# Swapping nanobody side chains against an Ensifer tetratricopeptide repeat protein

A methionine sits at the very start of the target chain, offering a flexible, oily side chain beside a leucine-rich helical surface. The target is a tetratricopeptide repeat protein from Ensifer, possibly a single domain of it, and the binder is a 114-residue nanobody. Every structure, gain, loss and tie described here is a computational estimate rather than a measurement.

Target sequence: MRQVLEKLLQDGKDDALLRFTLGSICLQEADFDTALAHVERAIAFDPDYSAAWKLRGAILLKLGRHQEAIQVWREGRTVAERKGDLQAAKEIGVFLKRLERQCLAANGNE

Starting nanobody: QVQLVESGGGLVQAGGSLRLSCAASGSISAILLSGWYRQAPGKQRELVAAIFVRGVVFYADSVKGRFTLSRDNAKNTVYLQMNSLKPEDTAVYYCNVLSDDLYWGQGTQVTVSS

Modelled complex:
């Protein structure tokens, strides 16, 4: 499936949804750097794309870039709240709380 | 979490038709891609057809003009209509869905006799 989506991109069908979908499938294939580049483009096309913010943090977590994932999910939660996407805001909040707790435990502060 | 239920496989003579269906159930997130792969004995699994959430459909060159992929969003079901079947189409056919995760069906056998 990835190759077919990449063909669409080569044909000039570039938009937020295509980039988000490419980010999602690259994540599932463990191609995390490529996944991150795609999801960042999705957000550039549509900064209010709550699912893309959630995905960006998940990719950063897979890359081990935990402080960046925290920052992205904080911003993503704000975007979701402002747009009224309360379910996305709640989901991002759960992920953020879990990761913040893990980072505190790793630093010995908890 | 998505659970996939496949149906419609079987034995058919060359030139015949089959219709595969794959129903997605459970805690259904937005489906981004769905479609069918197939795997013949001793071969790698290959993409047969896929539909992107916007309705753009992709076909492998070997099935273009013979197979039709369609989707019923109300039932979260994707269909593969397989016409003019050839012995080379003999394989296990797998449903595949990308949503919050990548899900695979258990597979359904399609056997095309000459």
């Amino acid at each position: 499936m990835r190759q077919v989506l990449e063909k669409l991109l080569q044909d000039g069908k570039d938009d937020a949804l295509l980039r988000f979908t490419l980010g999602s499938i690259c994540l599932q294939e463990a191609d995390f750097d490529t996944a991150l580049a795609h999801v960042e483009r999705a957000i550039a096309f549509d900064p209010d794309y709550s699912a893309a913010w959630k995905l960006r943090g998940a990719i950063l977590l897979k890359l081990g870039r935990h402080q960046e994932a925290i920052q992205v999910w904080r911003e993503g939660r704000t975007v979701a709240e402002r747009k009224g996407d309360l379910q996305a805001a709640k989901e991002i909040g759960v992920f953020l709380k879990r990761l913040e707790r893990q980072c505190l435990a790793a630093n010995g502060n908890e | 979490q998505v659970q996939l239920v496949e149906s419609g496989g079987g034995l058919v003579q060359a030139g015949g038709s089959l219709r595969l269906s794959c129903a997605a159930s459970g805690s259904i997130s937005a489906i981004l891609l769905s479609g069918w792969y197939r795997q013949a004995p001793g071969k790698q699994r290959e993409l047969v057809a896929a539909i992107f959430v916007r309705g753009v459909v992709f076909y492998a060159d070997s099935v273009k003009g013979r197979f039709t992929l369609s989707r019923d969003n109300a039932k979260n079901t994707v269909y593969l209509q397989m016409n003019s079947l050839k012995p080379e189409d003999t394989a296990v056919y797998y449903c595949n869905v990308l949503s919050d995760d990548l899900y695979w069906g258990q597979g359904t056998q399609v056997t095309v006799s000459s």

Numbering runs sequentially along each chain, without an antibody scheme. The nanobody's CDR1 loop (L32, L33) and CDR2 loop (F52, V53, R54, F58) cover much of the oily surface, while CDR3 reaches target S24, I25 and Q28. Several binder residues, including framework Y37 and L47, surround target M1. All swaps are in the binder, and each variant is compared with the incumbent, the best design so far.

## F52M + R54S + V56S + L102Y

F52 rests on target L5, L17, L18 and T21, and R54 forms a salt bridge with target D15. V56 grazes target L8, and L102 meets target Q28. Upon these swaps, the complex is predicted to form less readily. No reliable binding geometry emerges. Losing both an aromatic ring and a charge pair could explain this, though no swap is isolated.

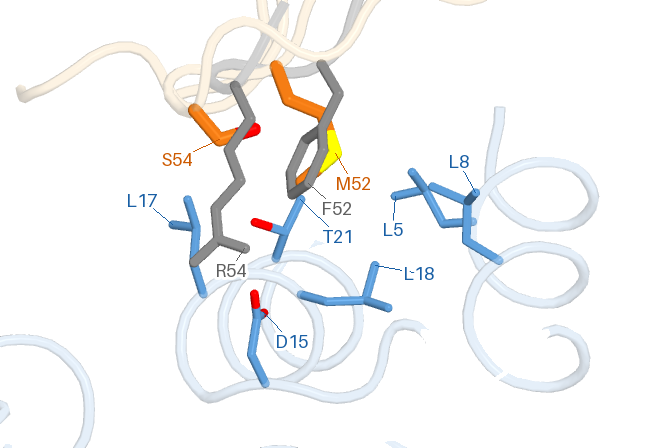
F52M and R54S near target L5, D15, L17 and T21, with old side chains gray, new ones orange and target residues blue. These views use one predicted model apiece and draw its polar contacts as dashes; the text goes by what most predictions agree on, which may be fewer bonds.

## L32I + L33I + F52Y + L102H

L32 touches target F20 and T21, and L33 touches target M1, L5 and T21. F52 lies on the target's leucines, and L102 on its Q28. This variant is predicted to enhance affinity greatly and becomes the incumbent.

I32 adds target L17, I33 keeps only T21, and Y52 covers L5, L8 and T21. H102 hydrogen-bonds to target Q28, which leucine's side chain cannot do. Reshaped packing and the new polar contact may both contribute.

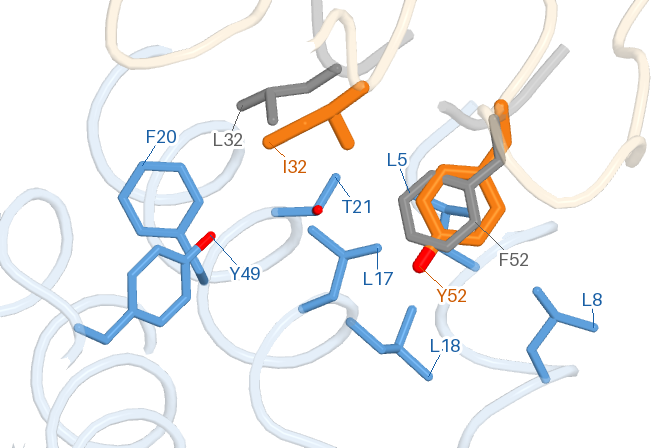
F52Y and L32I beside target L5, L8, L17, F20 and T21.

## I51V + V56A + L98F

I51 only brushes target M1, V56 lies against target V4 and L8, and L98 contacts target T21 and S24. In the model, this variant associates much less readily than the incumbent. Its placement is uncertain, so crowding by phenylalanine cannot be separated from the effect of trimming CDR2.

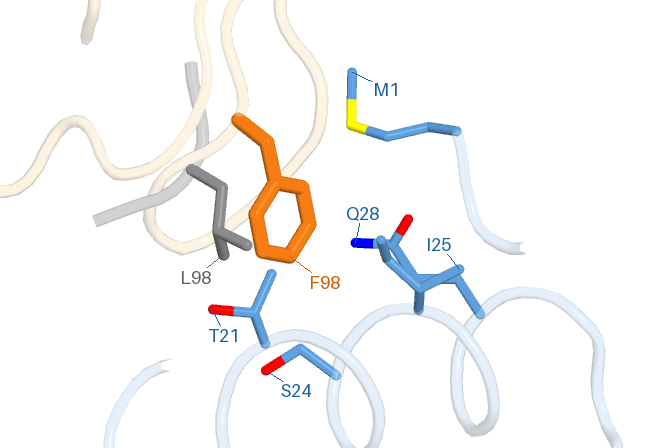
L98F near target T21, S24, I25 and Q28.

## I33L + Y52L + V56I

I33 sits on target T21, Y52 on target L5, L8 and T21, and V56 on target V4 and L8. With these swaps, the complex is expected to form far less readily, and the model finds no dependable fit. All three replacements are hydrophobic, which suggests that this surface needs particular shapes as well as oiliness.

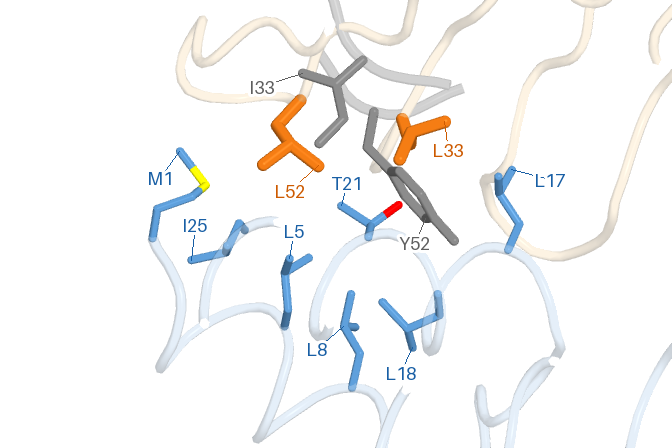
Y52L and I33L among target L5, L8, L18 and T21.

## I32V + F58P + L98V

I32 contacts target L17, F20 and T21, F58 covers target M1 and V4, and L98 meets target T21 and S24. The computed effect is a large reduction in affinity, with no trustworthy structure. Every side chain shrinks, and proline also restricts the backbone, so lost packing and local distortion are both plausible.

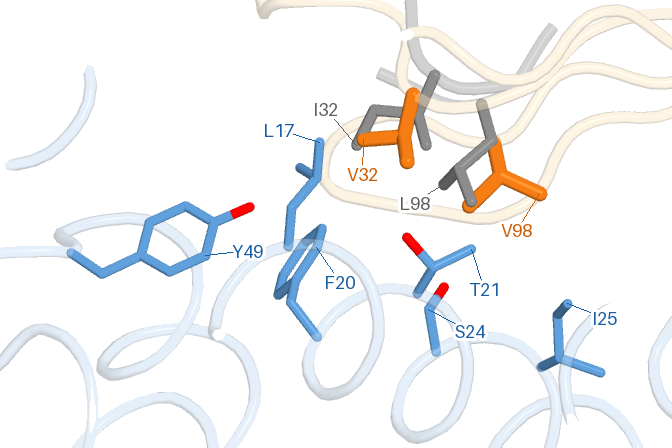
I32V and L98V near target L17, F20, T21 and S24.

## I33H

I33 leans on target T21. The histidine variant is predicted to associate far less readily than the incumbent. Its contacts cannot be assigned, but this single swap suggests that a flat, polar ring is poorly suited to a position beside the target's oily helices.

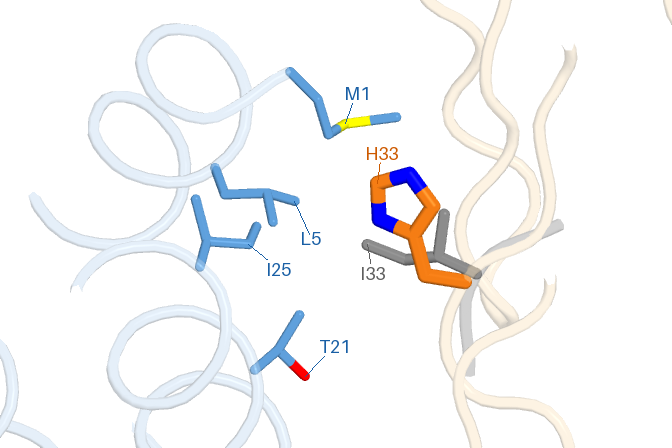
I33H laid onto the incumbent's pose, near target M1, L5, T21 and I25.

## I32R + I51V + D100N

I32 lies on target L17, F20 and T21, and I51 skims target M1. D100 pairs with target K54 but also approaches the like-charged target E91. Upon these swaps, modelled complex formation falls sharply, and the docking becomes uncertain. Placing a charge against a hydrophobic patch is a likely cost, as is giving up the salt bridge.

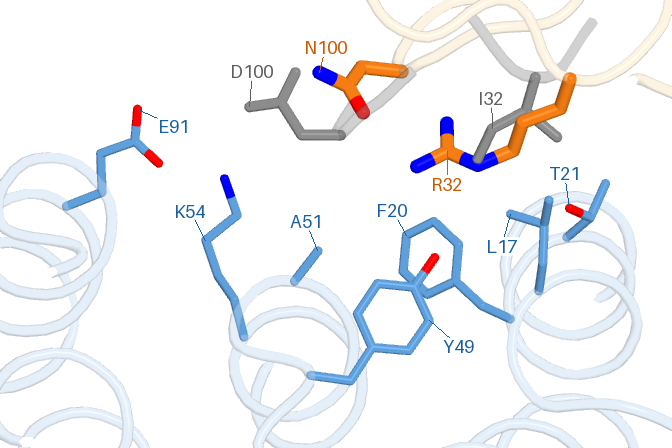
I32R and D100N with target L17, F20, K54 and E91.

## V56A

V56 nestles against target V4 and L8. This swap is predicted to be roughly affinity-neutral, and the incumbent stays. Alanine only grazes target M1, V4 and L8, while the salt bridge to target K54 passes from binder D100 to D101. Valine's packing appears dispensable, pointing to the other swaps, or their combination, as the trouble in I51V + V56A + L98F.

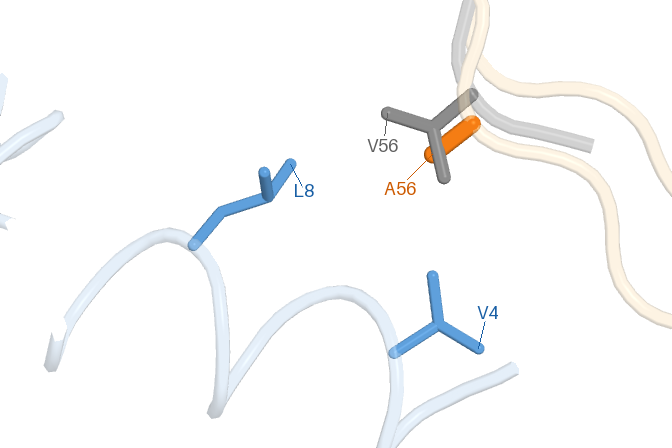
V56A beside target V4 and L8.

## I33V + R54K + L98R + D100S

I33 touches target T21, and L98 touches target T21 and S24. Binder R54 and D100 form salt bridges with target D15 and K54, respectively. The variant is computed to associate much less readily than the incumbent and has no well-defined position. Arginine at 98 brings charge to an uncharged patch, but it is only one suspect.

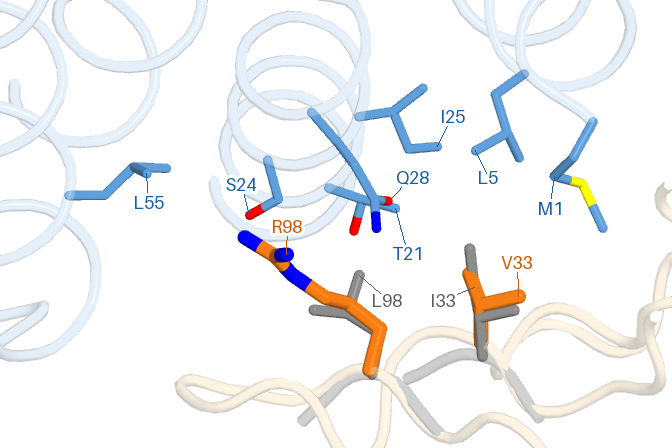
L98R and I33V laid onto the incumbent's pose, near target T21, S24 and I25.

## F58L

F58 spreads over target M1 and V4. With leucine here, the complex is predicted to form far less readily. No convincing arrangement remains to inspect. Since the position stays hydrophobic, the likely loss is the broad face of the aromatic ring.

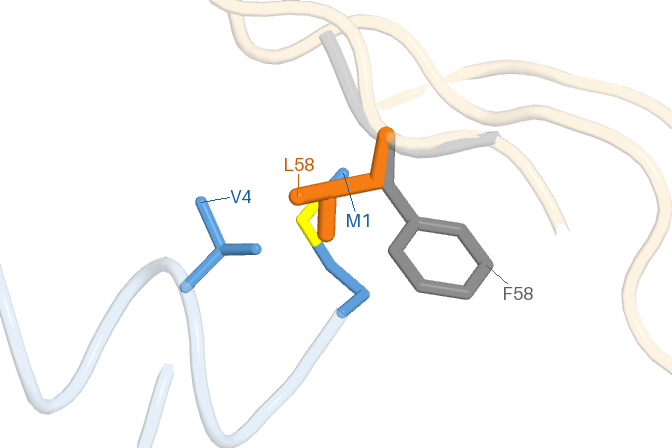
F58L laid onto the incumbent's pose, beside target M1 and V4.

## I32L + I33L + S34T

I32 contacts target L17, F20 and T21, I33 contacts target T21, and S34 has no lasting partner. This is a predicted affinity-reducing change. L32 keeps the same neighbours, L33 adds target M1 and I25, and T34 stays out of contact. Binder Y52 also gains target L18, so the contacts do not explain the decline.

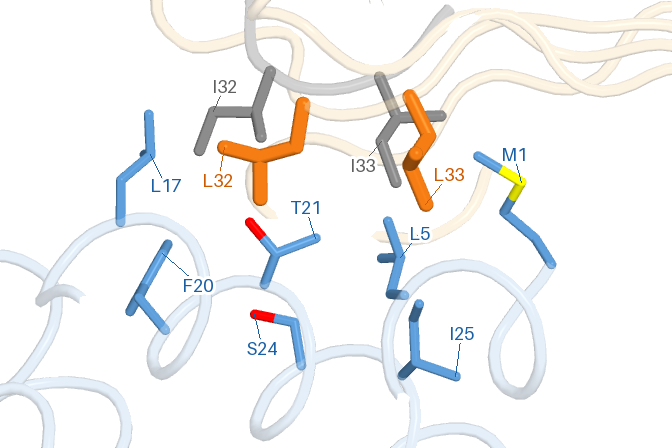
I32L and I33L among target M1, L17, F20, T21 and I25.

## F58Y

F58 again starts on target M1 and V4. The tyrosine variant is expected to associate more readily and becomes the incumbent.

Y58 keeps both partners, consistent with a preference for an aromatic ring. Elsewhere, D100 settles against target A51, while D101 takes over both the bridge to target K54 and the proximity to E91. The new hydroxyl shows no hydrogen bond to the target, so the source of the gain is unclear.

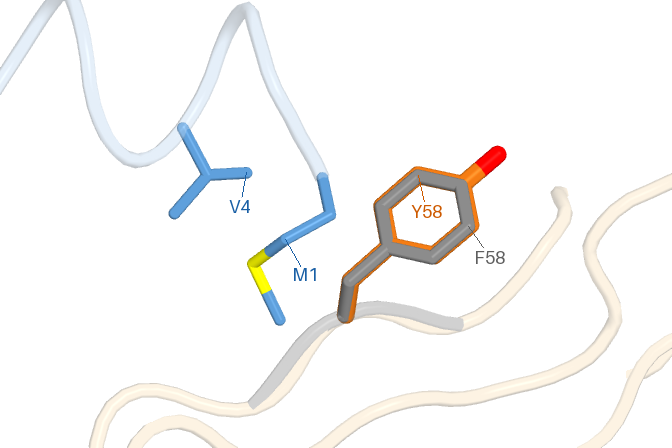
F58Y beside target M1 and V4.

## I32L

I32 rests on target L17, F20 and T21. Upon this swap alone, the complex is predicted to form less readily. L32 lets go of target L17, and the nanobody shifts. I33 moves from target T21 to M1 and L5, and Y37 gains a hydrogen bond to the M1 backbone. However, V56 loses target V4 and Y58 loses target M1, apparently an unfavorable trade.

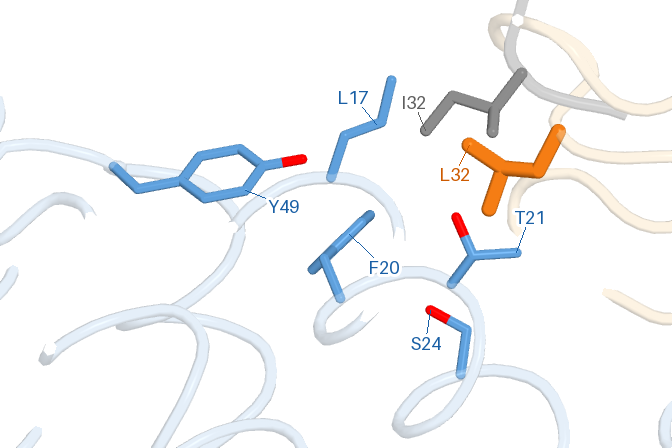
I32L near target L17, F20 and T21.

## I32L + V56T + H102Q

I32 touches target L17, F20 and T21, V56 touches target V4 and L8, and H102 hydrogen-bonds to target Q28. The combination is a predicted affinity-enhancing change and becomes the incumbent.

The nanobody shifts again, with I33 leaving target T21 for M1, V4 and L5. L32 keeps target F20 and T21, T56 keeps L8, and Q102 lies against Q28 without the hydrogen bond. Because I32L alone is unfavorable, V56T, H102Q or both seem to make the difference, perhaps by suiting the shifted position.

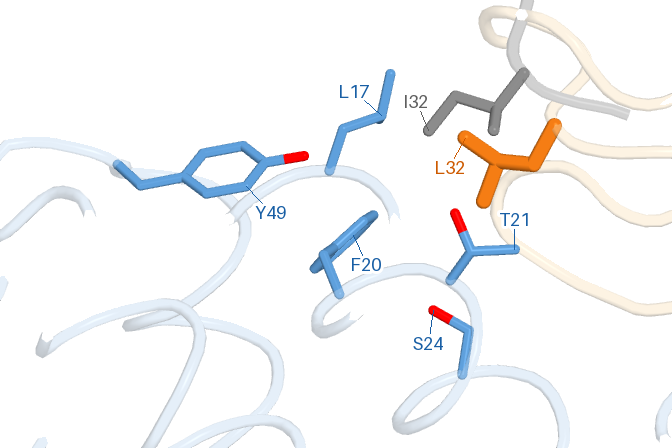
I32L, one swap of this variant, beside target L17, F20 and T21.

## I33L

I33 now fits against target M1, V4 and L5. In the model, the leucine variant associates far less readily than the incumbent. L33 retains target M1 and L5 but loses V4. The two side chains are isomers, so isoleucine's branch next to the backbone probably matters for the fit.

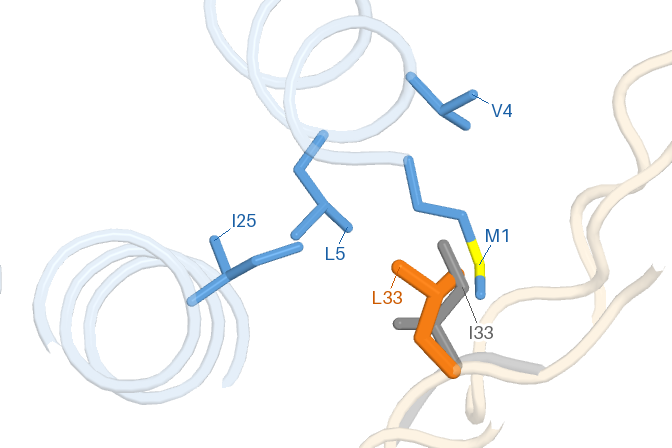
I33L among target M1, V4, L5 and I25.

## S34A + R54P + L98F + D101N

S34 brushes target M1, and R54 pairs with target D15 while resting on L17. L98 touches target I25, and D101 hydrogen-bonds to target Q28. With these swaps, the complex is predicted to form much less readily.

A34 and N101 preserve their contacts, and F98 spreads across target S24, I25 and Q28. P54 loses steady contact, making the missing salt bridge a leading suspect. Packing also thins at binder I33 and L47.

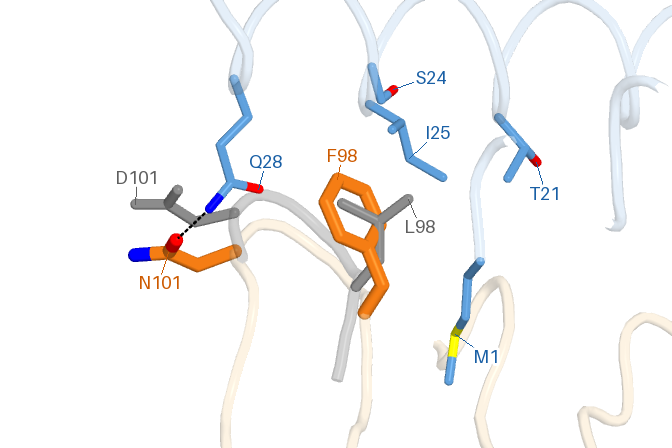
L98F and D101N near target S24, I25 and Q28.

## L32I + V57I + Q102H

L32 sits on target F20 and T21, V57 has no steady partner, and Q102 meets target Q28. The computed result is a large drop in affinity, with no credible docking. I32 and H102 both served in earlier incumbents, so V57I or a mismatch with T56 may be responsible.

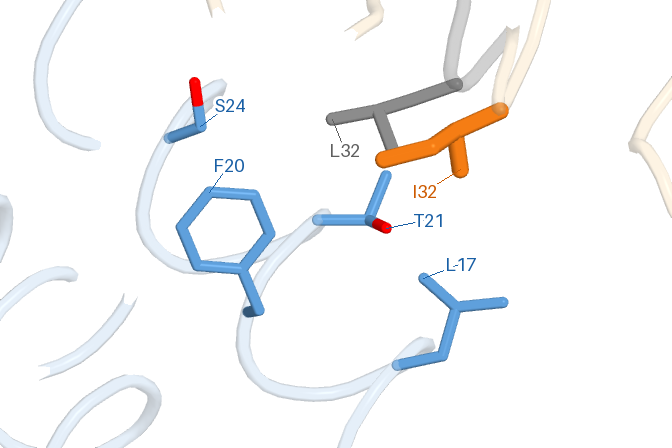
L32I near target L17, F20 and T21.

## Y52W

Y52 covers target L5, L8, L18 and T21 and hydrogen-bonds to the L18 backbone. The tryptophan variant is predicted to associate less readily than the incumbent. W52 adds target M1 and L17 and hydrogen-bonds to T21 instead. Meanwhile, I33 loses target V4 and T56 loses target L8, suggesting that the larger ring displaces its neighbours.

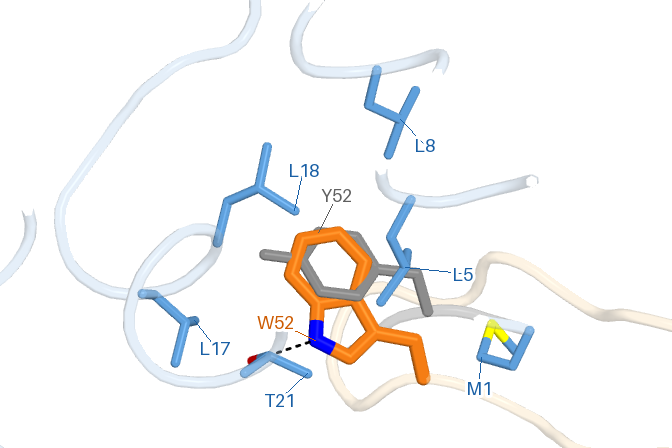
Y52W among target L5, L8, L17, L18 and T21.

## The resulting design

The best design is the I32L + V56T + H102Q variant, which differs from the start by L33I + F52Y + V56T + F58Y + L102Q. Its interface is modelled with confidence, and its predicted binding is far better than the starting nanobody's.

Final sequence: QVQLVESGGGLVQAGGSLRLSCAASGSISAILISGWYRQAPGKQRELVAAIYVRGTVYYADSVKGRFTLSRDNAKNTVYLQMNSLKPEDTAVYYCNVLSDDQYWGQGTQVTVSS

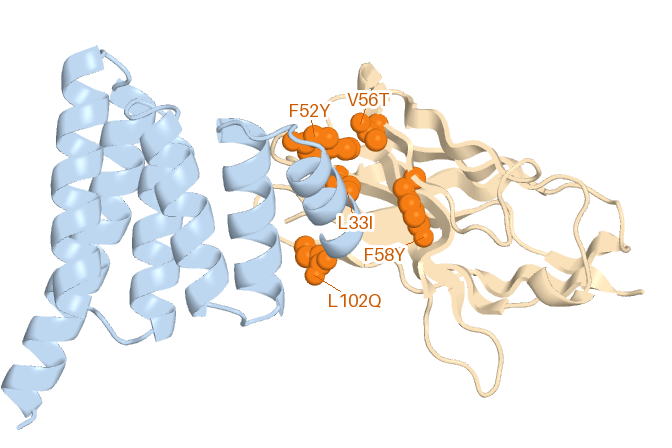
The whole final complex, with the target pale blue, the binder pale orange and side chains that differ from the start as orange spheres.

## What this target wants from a binder

The predictions favor closely fitted hydrophobic packing with polar contacts at its edges. Single swaps give the firmest guidance: isoleucine at binder position 33 against target M1, V4 and L5, tyrosine at 58 over target V4, and tyrosine rather than tryptophan at 52 among the target's leucines.

The favored design also keeps R54 paired with target D15, L98 on target I25, and polar D101 and Q102 beside target Q28, though none is tested alone. Binder Y37, L47 and N96 surround target M1. Position 32 suits leucine or isoleucine depending on the other swaps, and 56 tolerates a small side chain.

The predictions discourage histidine or leucine at 33, removing the ring at 58 and, less certainly, placing charges against the oily face. Extra contacts at one position are a poor guide when they cost its neighbours their fit.